ThiS is a sulfur carrier protein, here from Mogibacterium, and the sequence used may represent only one domain of it. Its site comprised a largely hydrophobic helical face, a neighbouring strand, and a loop leading into another helix. The binder was a nanobody (VHH), numbered sequentially along its chain rather than by an antibody scheme.

Target sequence: MTAANKRIEGNRQIIKSIMKGGENLIKVNGKEIEYTSGMTVQDLVISLSYSTSCIAVERLGEIIPKKNYADTLINDGDKIEIVCLMGGG

Starting nanobody: QVQLQESGGGLVQAGDSLRLSCTTSGSSVSRYTIGWFRQAPGEEREFGASIYSDGRTNYADSVKGRFTISRDNAKNTVYLQMNSLKAEDTAVYYCAAVPLATLLLEDPRLYWGQGTQVTVSS

A model of the two together, with the target as the first chain:
């Protein structure tokens, strides 16, 4: 096991302790994400380093208007797609 | 990116109280879930308490009822109020910051402070 892999596994264990891991999971673009209970769509996109000006967010098949990002709570089990829009969003 | 600085540690007597602070710089504390860990000599770091950006908290059983974690986003600070201290609470206390969403398999980001010593004599 490489030094980088040991660091990643160590960080996973610590984060699980902080967030009581496994209970707060969503999928974003097909990847499993541990998220903080009570966070909004805006918090999610910022945490993942997206610029809100160039994306569209779909949650469970429903497009979330940008004006609602700050007021829309993330729920356990959400399936979210974030796409970068070419030519204005 | 985010930098963490713990403060408030010291030598106290069993039964006393002590308040630790974890101050962020380089980024707002509101962007993170903050946890407190402690490490006694020769042992692994042990989870103590954590606080989400919305103020919800978690505690290890060993400190539940005696420790209270809180946050003051205006001061970029998370506090750990430790009451009814016992000799077994002696440790270096570290704060850690986790971004609100974490790619646990690909990029589990975690930031640590340098630690502050708490010593409880009986």
């Amino acid at each position: 096991m490489t030094a980088a892999n040991k660091r990643i596994e160590g960080n996973r264990q610590i984060i699980k302790s902080i967030m009581k891991g496994g209970e707060n999971l969503i999928k974003v673009n097909g990847k499993e994400i541990e998220y903080t209970s009570g966070m909004t769509v805006q918090d999610l996109v910022i945490s993942l380093s997206y610029s809100t000006s160039c994306i569209a967010v779909e949650r469970l098949g429903e497009i979330i208007p940008k004006k609602n990002y700050a007021d829309t709570l993330i729920n356990d089990g959400d399936k979210i797609e974030i796409v970068c829009l070419m030519g204005g969003g | 990116q985010v930098q963490l600085q713990e403060s408030g540690g010291g030598l106290v007597q069993a039964g006393d109280s002590l308040r630790l602070s974890c101050t962020t710089s380089g980024s707002s504390v509101s962007r993170y879930t903050i946890g407190w860990f402690r490490q006694a000599p020769g042992e692994e770091r042990e989870f103590g308490a954590s606080i989400y950006s919305d103020g919800r908290t978690n505690y290890a059983d060993s400190v539940k009822g005696r420790f209270t974690i809180s946050r003051d986003n205006a001061k970029n600070t998370v506090y750990l109020q430790m009451n009814s201290l016992k000799a077994e609470d002696t440790a270096v206390y570290y704060c850690a910051a986790v971004p609100l969403a974490t790619l646990l398999l690909e990029d589990p980001r975690l930031y640590w402070g340098q630690g502050t010593q708490v010593t409880v004599s009986s």

Initially, the binder's framework and CDR loops covered target Ile14, Ile15 and Ile18, while CDR3 also hydrogen-bonded to the strand at target Glu34 and Thr36. All structures and outcomes were computed, not measured. Each mutant was built on the best design so far, called the current lead.

## Mutant 1

A101G + L103P altered CDR3, where Ala101 had rested on target Met39 and Leu103 on target Ile33. Predicted binding was essentially unchanged, and neither edit was kept. Gly101 made a backbone hydrogen bond to target Ser47, which Pro103 also touched, but binder Leu100 lost its hydrogen bonds to target Thr36. Gains and losses may have cancelled.

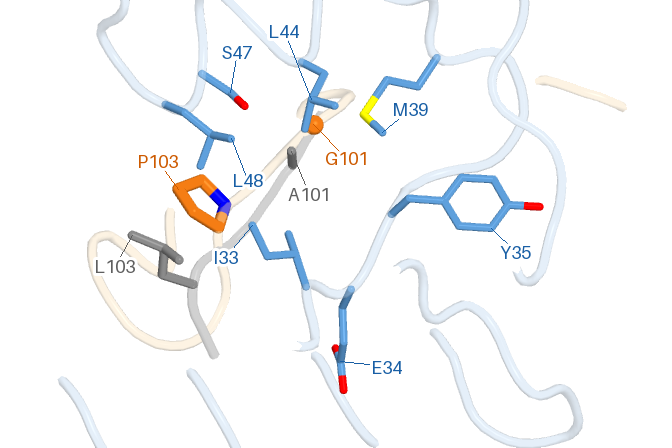
A101G + L103P near target Ile33, Met39 and Ser47, with old side chains gray, new ones orange and target residues blue. Here and below, any dashes link polar atoms that lie close in one sampled model; only those that persist from model to model count as bonds in the text.

## Mutant 2

R56F + Y59F + P108G spanned CDR2 and CDR3. Arg56 and Tyr59 had only grazed target Ser37 and Lys20, respectively, whereas Pro108 had packed against target Ile8 and Asn11 and hydrogen-bonded to the latter through its backbone. The predicted verdict was weaker binding. No reliable pose emerged. Glycine may have loosened CDR3, though its effect was not isolated.

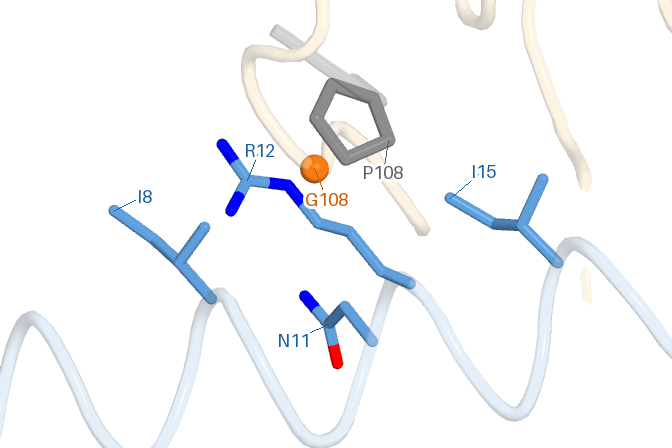
P108G beside target Ile8, Asn11, Arg12 and Ile15.

## Mutant 3

In V98S + L104F + P108R, all in CDR3, Val98 had contacted target Ile15 and Ile18, Leu104 target Arg12, Ile15 and Lys16, and Pro108 target Ile8 and Asn11. Computationally, this mutant bound far less favorably than the current lead. Its placement was uncertain, but a polar serine facing isoleucines, or an arginine near target Arg12, could have been costly.

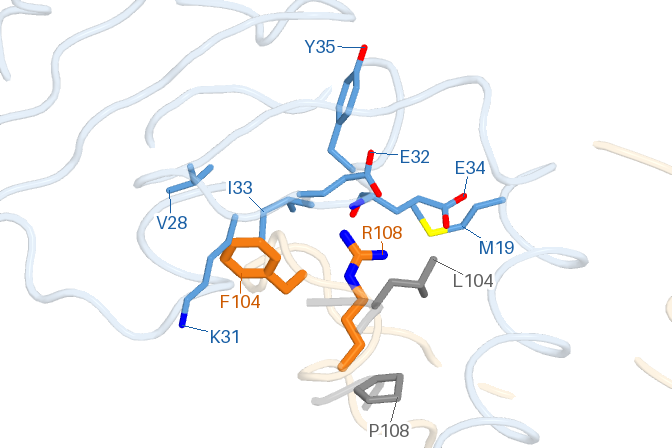
L104F + P108R, superimposed on the current lead's pose, with target Met19 and Lys31 to Tyr35.

## Mutant 4

R56A + N58L changed CDR2, where Arg56 had brushed target Ser37 and Asn58 had lain against target Lys20. The edits left the predicted interaction about the same and were not kept. Leu58 packed on target Ile18, and binder Asp54 hydrogen-bonded to target Ser37. However, CDR3 lost backbone pairing with target Glu34 and Thr36, perhaps offsetting those gains.

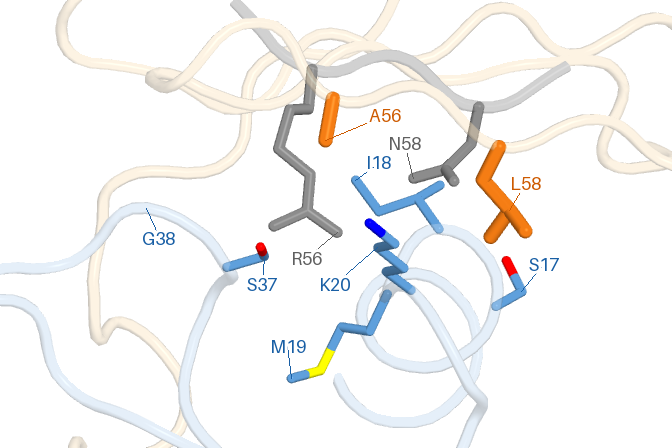
R56A + N58L near target Ile18, Lys20 and Ser37.

## Mutant 5

S50I + Y52L replaced CDR2 residues that had packed on target Ile18 and Met19, respectively, and hydrogen-bonded to their backbones. Modelled binding worsened. The complex could not be placed with confidence. Both edits removed hydroxyl groups, and isoleucine may have crowded position 50, but the cause remained unresolved.

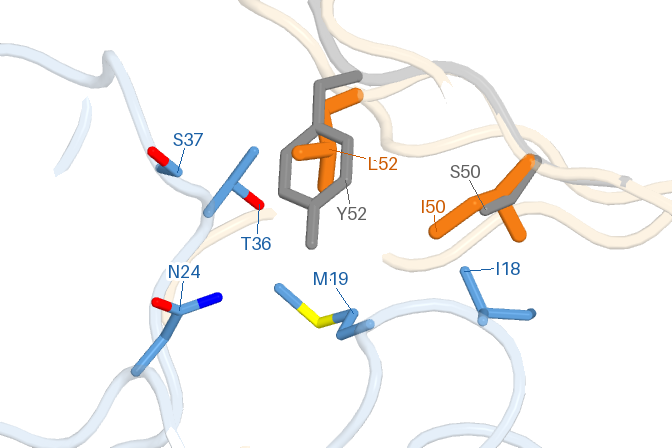
S50I + Y52L, overlaid on the current lead's pose, near target Ile18 and Met19.

## Mutant 6

T33A + T102S + P108G shortened three side chains. Thr33 in CDR1 had touched target Ile18, Thr102 had paired with the backbone of target Glu34, and Pro108 had met target Ile8 and Asn11. Predicted binding compared unfavorably with the current lead. Again no dependable pose resulted. P108G was shared with mutant 2, suggesting, without proving, that the proline mattered.

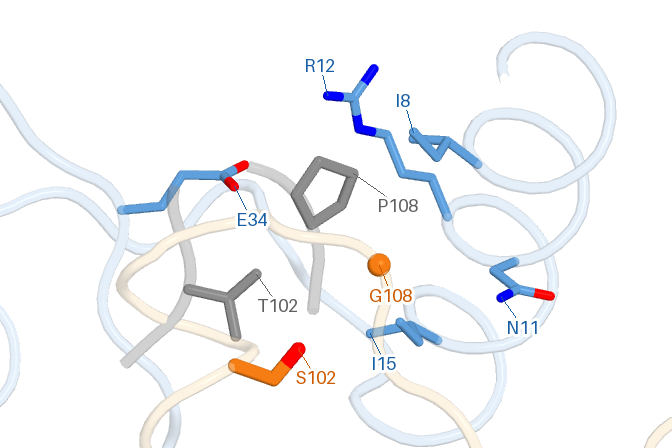
T102S + P108G with target Ile8, Asn11 and Glu34.

## Mutant 7

T33Y + R109V replaced Thr33, which had contacted target Ile18, and CDR3 Arg109, which had skimmed target Ile15 and Ser49. The edits had little effect on the predicted interaction and were dropped. The pose shifted, with Tyr33 on target Met19 and Val109 still peripheral. CDR3 gained packing on target Ile15 but lost backbone pairing with target Thr36, apparently an even exchange.

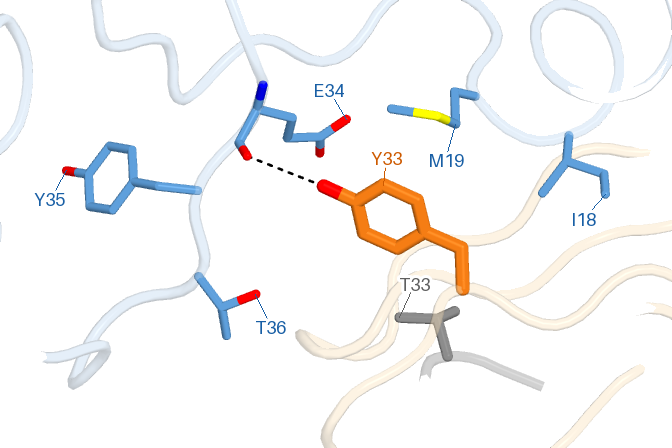
T33Y near target Ile18, Met19 and Thr36.

## Mutant 8

T102R + L103P altered adjacent CDR3 residues. Thr102 had bonded to target Glu34 through the backbone alone, and Leu103 had packed on target Ile33. Predicted binding improved, and this mutant became the current lead.

Arg102 retained the backbone bond and added packing and a salt bridge with Glu34. Pro103 contacted target Ile33 and Leu48. Binder Leu104 moved from target Arg12 and Ile15 to Leu25 and Glu32, pairing with the backbone of Glu32. Complementary charge and longer strand pairing probably helped. L103P had brought no gain alongside A101G, which pointed to the arginine or the combination.

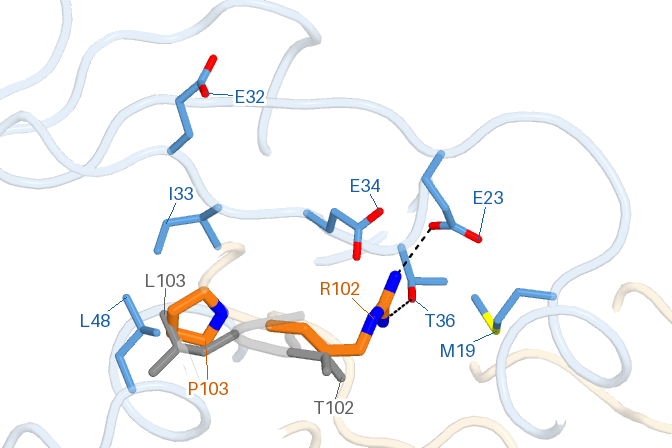
T102R + L103P against target Glu32, Ile33, Glu34 and Leu48.

## Mutant 9

S53I + L105Y changed a CDR2 and a CDR3 residue, neither of which had a stable target contact in the current lead. Computationally, the mutant bound more favorably, and both edits were carried forward. Ile53 packed on target Met39, which binder Ala101 released, and Tyr105 lay against target Lys31. Isoleucine suits methionine, and an aromatic ring can cover lysine's aliphatic stem, so either could have contributed.

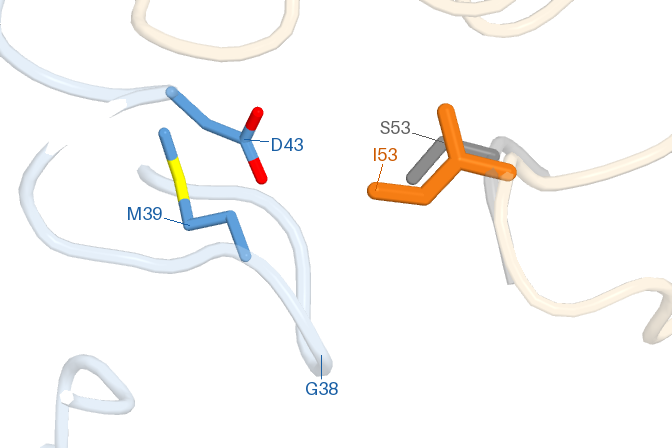
S53I beside target Gly38, Met39 and Asp43.

## Mutant 10

S50N + L110I replaced Ser50, which had packed on target Ile18 and bonded to its backbone, and CDR3 Leu110, which had touched target Asn11 and Ile14. The predicted interaction weakened, so the lead stood. Asn50 preserved the serine's contacts, and Ile110 kept the leucine's while also touching target Ile15. These contacts did not explain the decline.

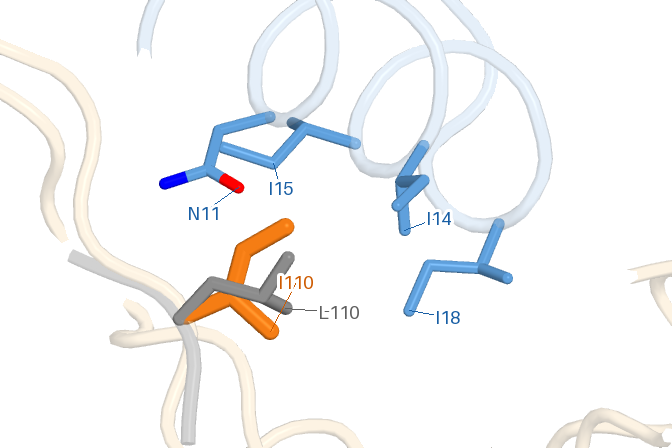
L110I among target Asn11, Ile14, Ile15 and Ile18.

## Mutant 11

S28P + Y52D + R109E touched all three CDRs. Ser28 had no lasting target contact, Tyr52 had packed on target Met19 and bonded to its backbone, and Arg109 had grazed target Ile15 and Ser47. Modelled binding improved, making this the current lead. Neither Pro28 nor Asp52 engaged the target steadily, and Glu109 remained marginal, so contacts did not account for the gain. Loop stiffening or added negative charge near a lysine- and arginine-bearing helix were possible explanations.

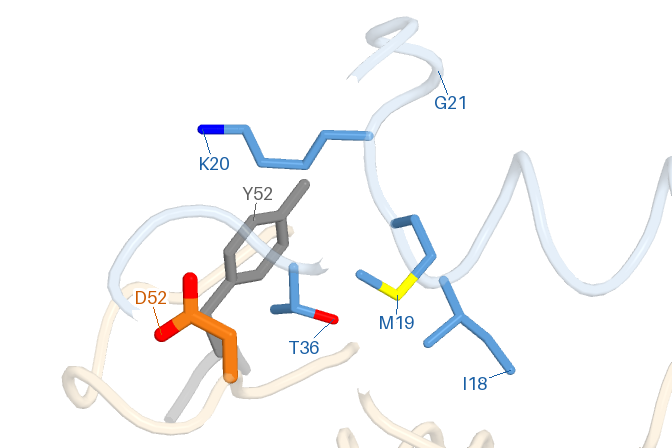
Y52D near target Met19, Lys20 and Gly21.

## Mutant 12

R31K + N58G replaced CDR1 Arg31, which had rested on target Ile46, and Asn58, which had met target Lys20. In the prediction, the mutant bound less well than the current lead. Binder Lys31 still touched Ile46, but Gly58 lost contact, and binder Arg56 came close to target Lys20. Lost packing and like-charge repulsion may both have contributed.

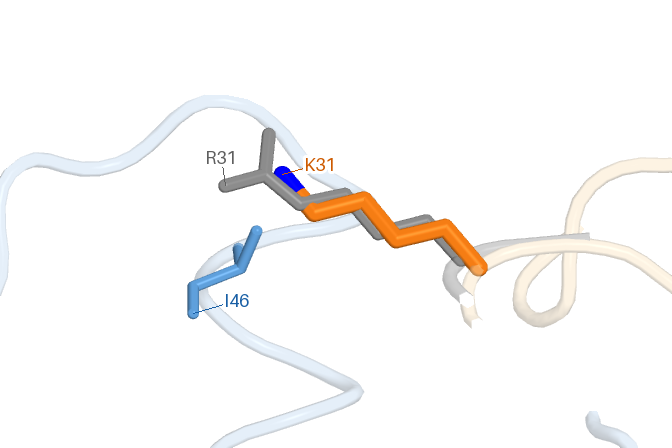
R31K beside target Ile46.

## Mutant 13

In T33Q + Y105L, Thr33 had packed on target Ile18 and Met19, and Tyr105 on target Lys31. The edits greatly weakened the predicted interaction. Gln33 contacted target Met19 and Thr36, while Leu105 only brushed target Arg12. Despite a new salt bridge from binder Asp107 to target Arg7, binder Ser50, Arg102 and Leu104 lost hydrogen bonds to the target backbone at Ile18, Tyr35 and Glu32, respectively. The disruption thus seemed to reach both helix and strand.

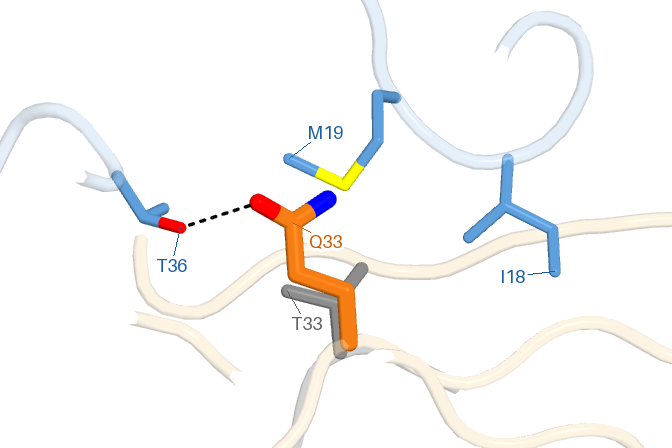
T33Q with target Ile18, Met19 and Thr36.

## Mutant 14

R102T + P103L + Y105L restored three starting residues. Arg102 had engaged target Met19 and Glu34 to Thr36, Pro103 target Ile33 and Leu48, and Tyr105 target Lys31. Predicted binding worsened sharply. All three positions left the strand for the helix: Thr102 and Leu103 packed on target Ile15, and the backbones of Leu103 and Leu105 bonded to target Arg12. Helix contacts apparently could not replace the salt bridge and strand pairing.

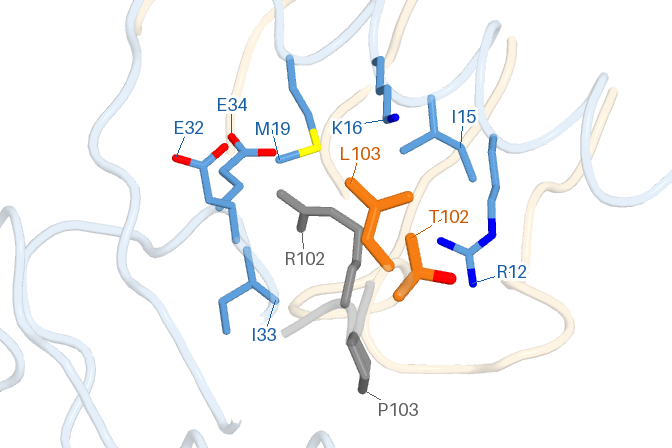
R102T + P103L with target Arg12, Ile15, Ile33 and Glu34.

## Mutant 15

L100T + P108S put small polar residues into CDR3. Leu100 had hydrogen-bonded to target Thr36 and packed on it, Met39 and Asp43, while Pro108 had covered target Ile8, Asn11 and Arg12. Computed binding was far poorer than for the current lead. Thr100 kept Met39 and bonded to target Ser47 but lost Thr36, and Ser108 made no persistent contact. Binder Arg102 also lost its bonds to target Tyr35 and Thr36. Both replaced residues may have anchored the loop.

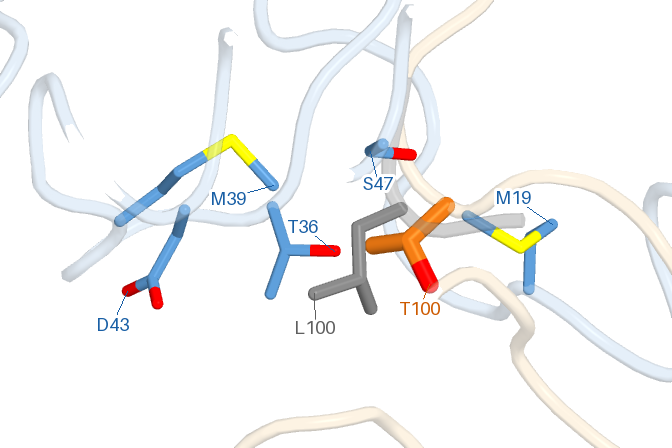
L100T near target Thr36, Met39, Asp43 and Ser47.

## Mutant 16

D54E + V98T changed CDR2 Asp54, which had lightly touched target Ser37 and Gly38, and Val98, which had packed on target Ile15 and Ile18. The predicted interaction became much weaker. Glu54 contacted Gly38, and Thr98 kept Ile15 but lost Ile18. Binder Arg102 lost its bonds to target Tyr35 and Thr36, and Tyr105 left target Lys31. As in mutant 3, a hydroxyl facing isoleucines was a plausible, though not isolated, cause.

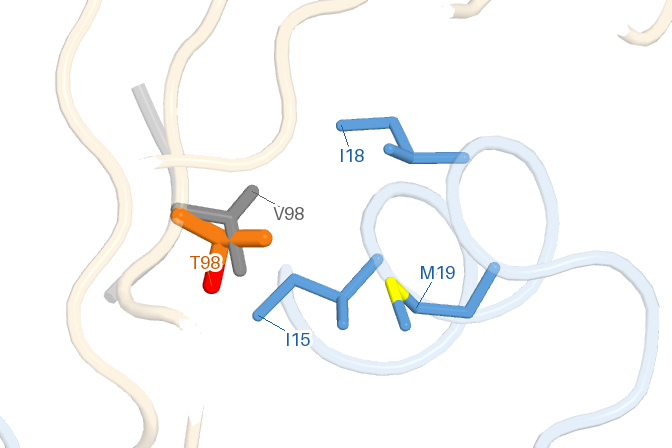
V98T against target Ile15, Ile18 and Met19.

## The final design and the target's preferences

The best design was mutant 11, carrying S28P + Y52D + S53I + T102R + L103P + L105Y + R109E. It was predicted to bind far better than the starting nanobody, with a confidently modelled interface.

Final sequence: QVQLQESGGGLVQAGDSLRLSCTTSGSPVSRYTIGWFRQAPGEEREFGASIDIDGRTNYADSVKGRFTISRDNAKNTVYLQMNSLKAEDTAVYYCAAVPLARPLYEDPELYWGQGTQVTVSS

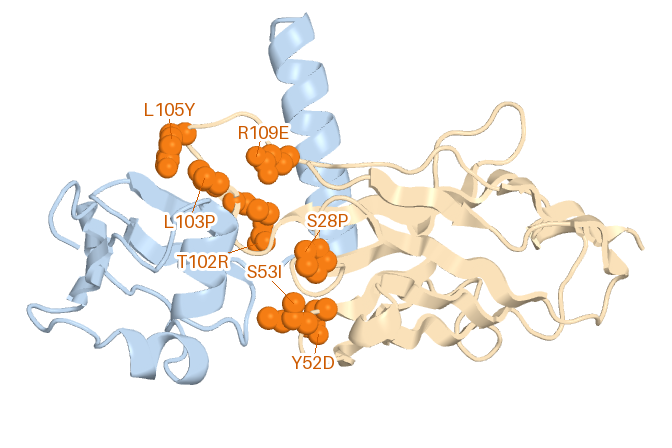
The whole final complex, with the target pale blue, the binder pale orange and side chains differing from the start as orange spheres.

The predictions favored a binder that gripped helix and strand together. Over target Ile14, Ile15 and Ile18, they favored nonpolar side chains at binder Val98 and Leu110, backed by the untested framework residues Phe37 and Trp112. Compact Thr33 and Ser50 lay on target Ile18, and Pro108 covered target Ile8 to Arg12.

Along the strand, they favored backbone pairing from binder positions 100, 102 and 104 to target Thr36, Glu34 and Glu32. The preferred side chains were a long cation at 102 opposite target Glu34, proline at 103 against target Ile33 and Leu48, an aromatic at 105 over target Lys31, and aliphatic residues at 53 and 100 around target Met39. Acidic residues at 52 and 109 accompanied a predicted gain without a clear contact role.

Because edits came in groups, individual attributions remained inferences. With that caveat, the predictions argued against small polar residues at 98 or 100, replacing Pro108, enlarging Ser50, returning 105 to leucine, exposing target Lys20 to a nearby positive charge, and letting CDR3 leave the strand.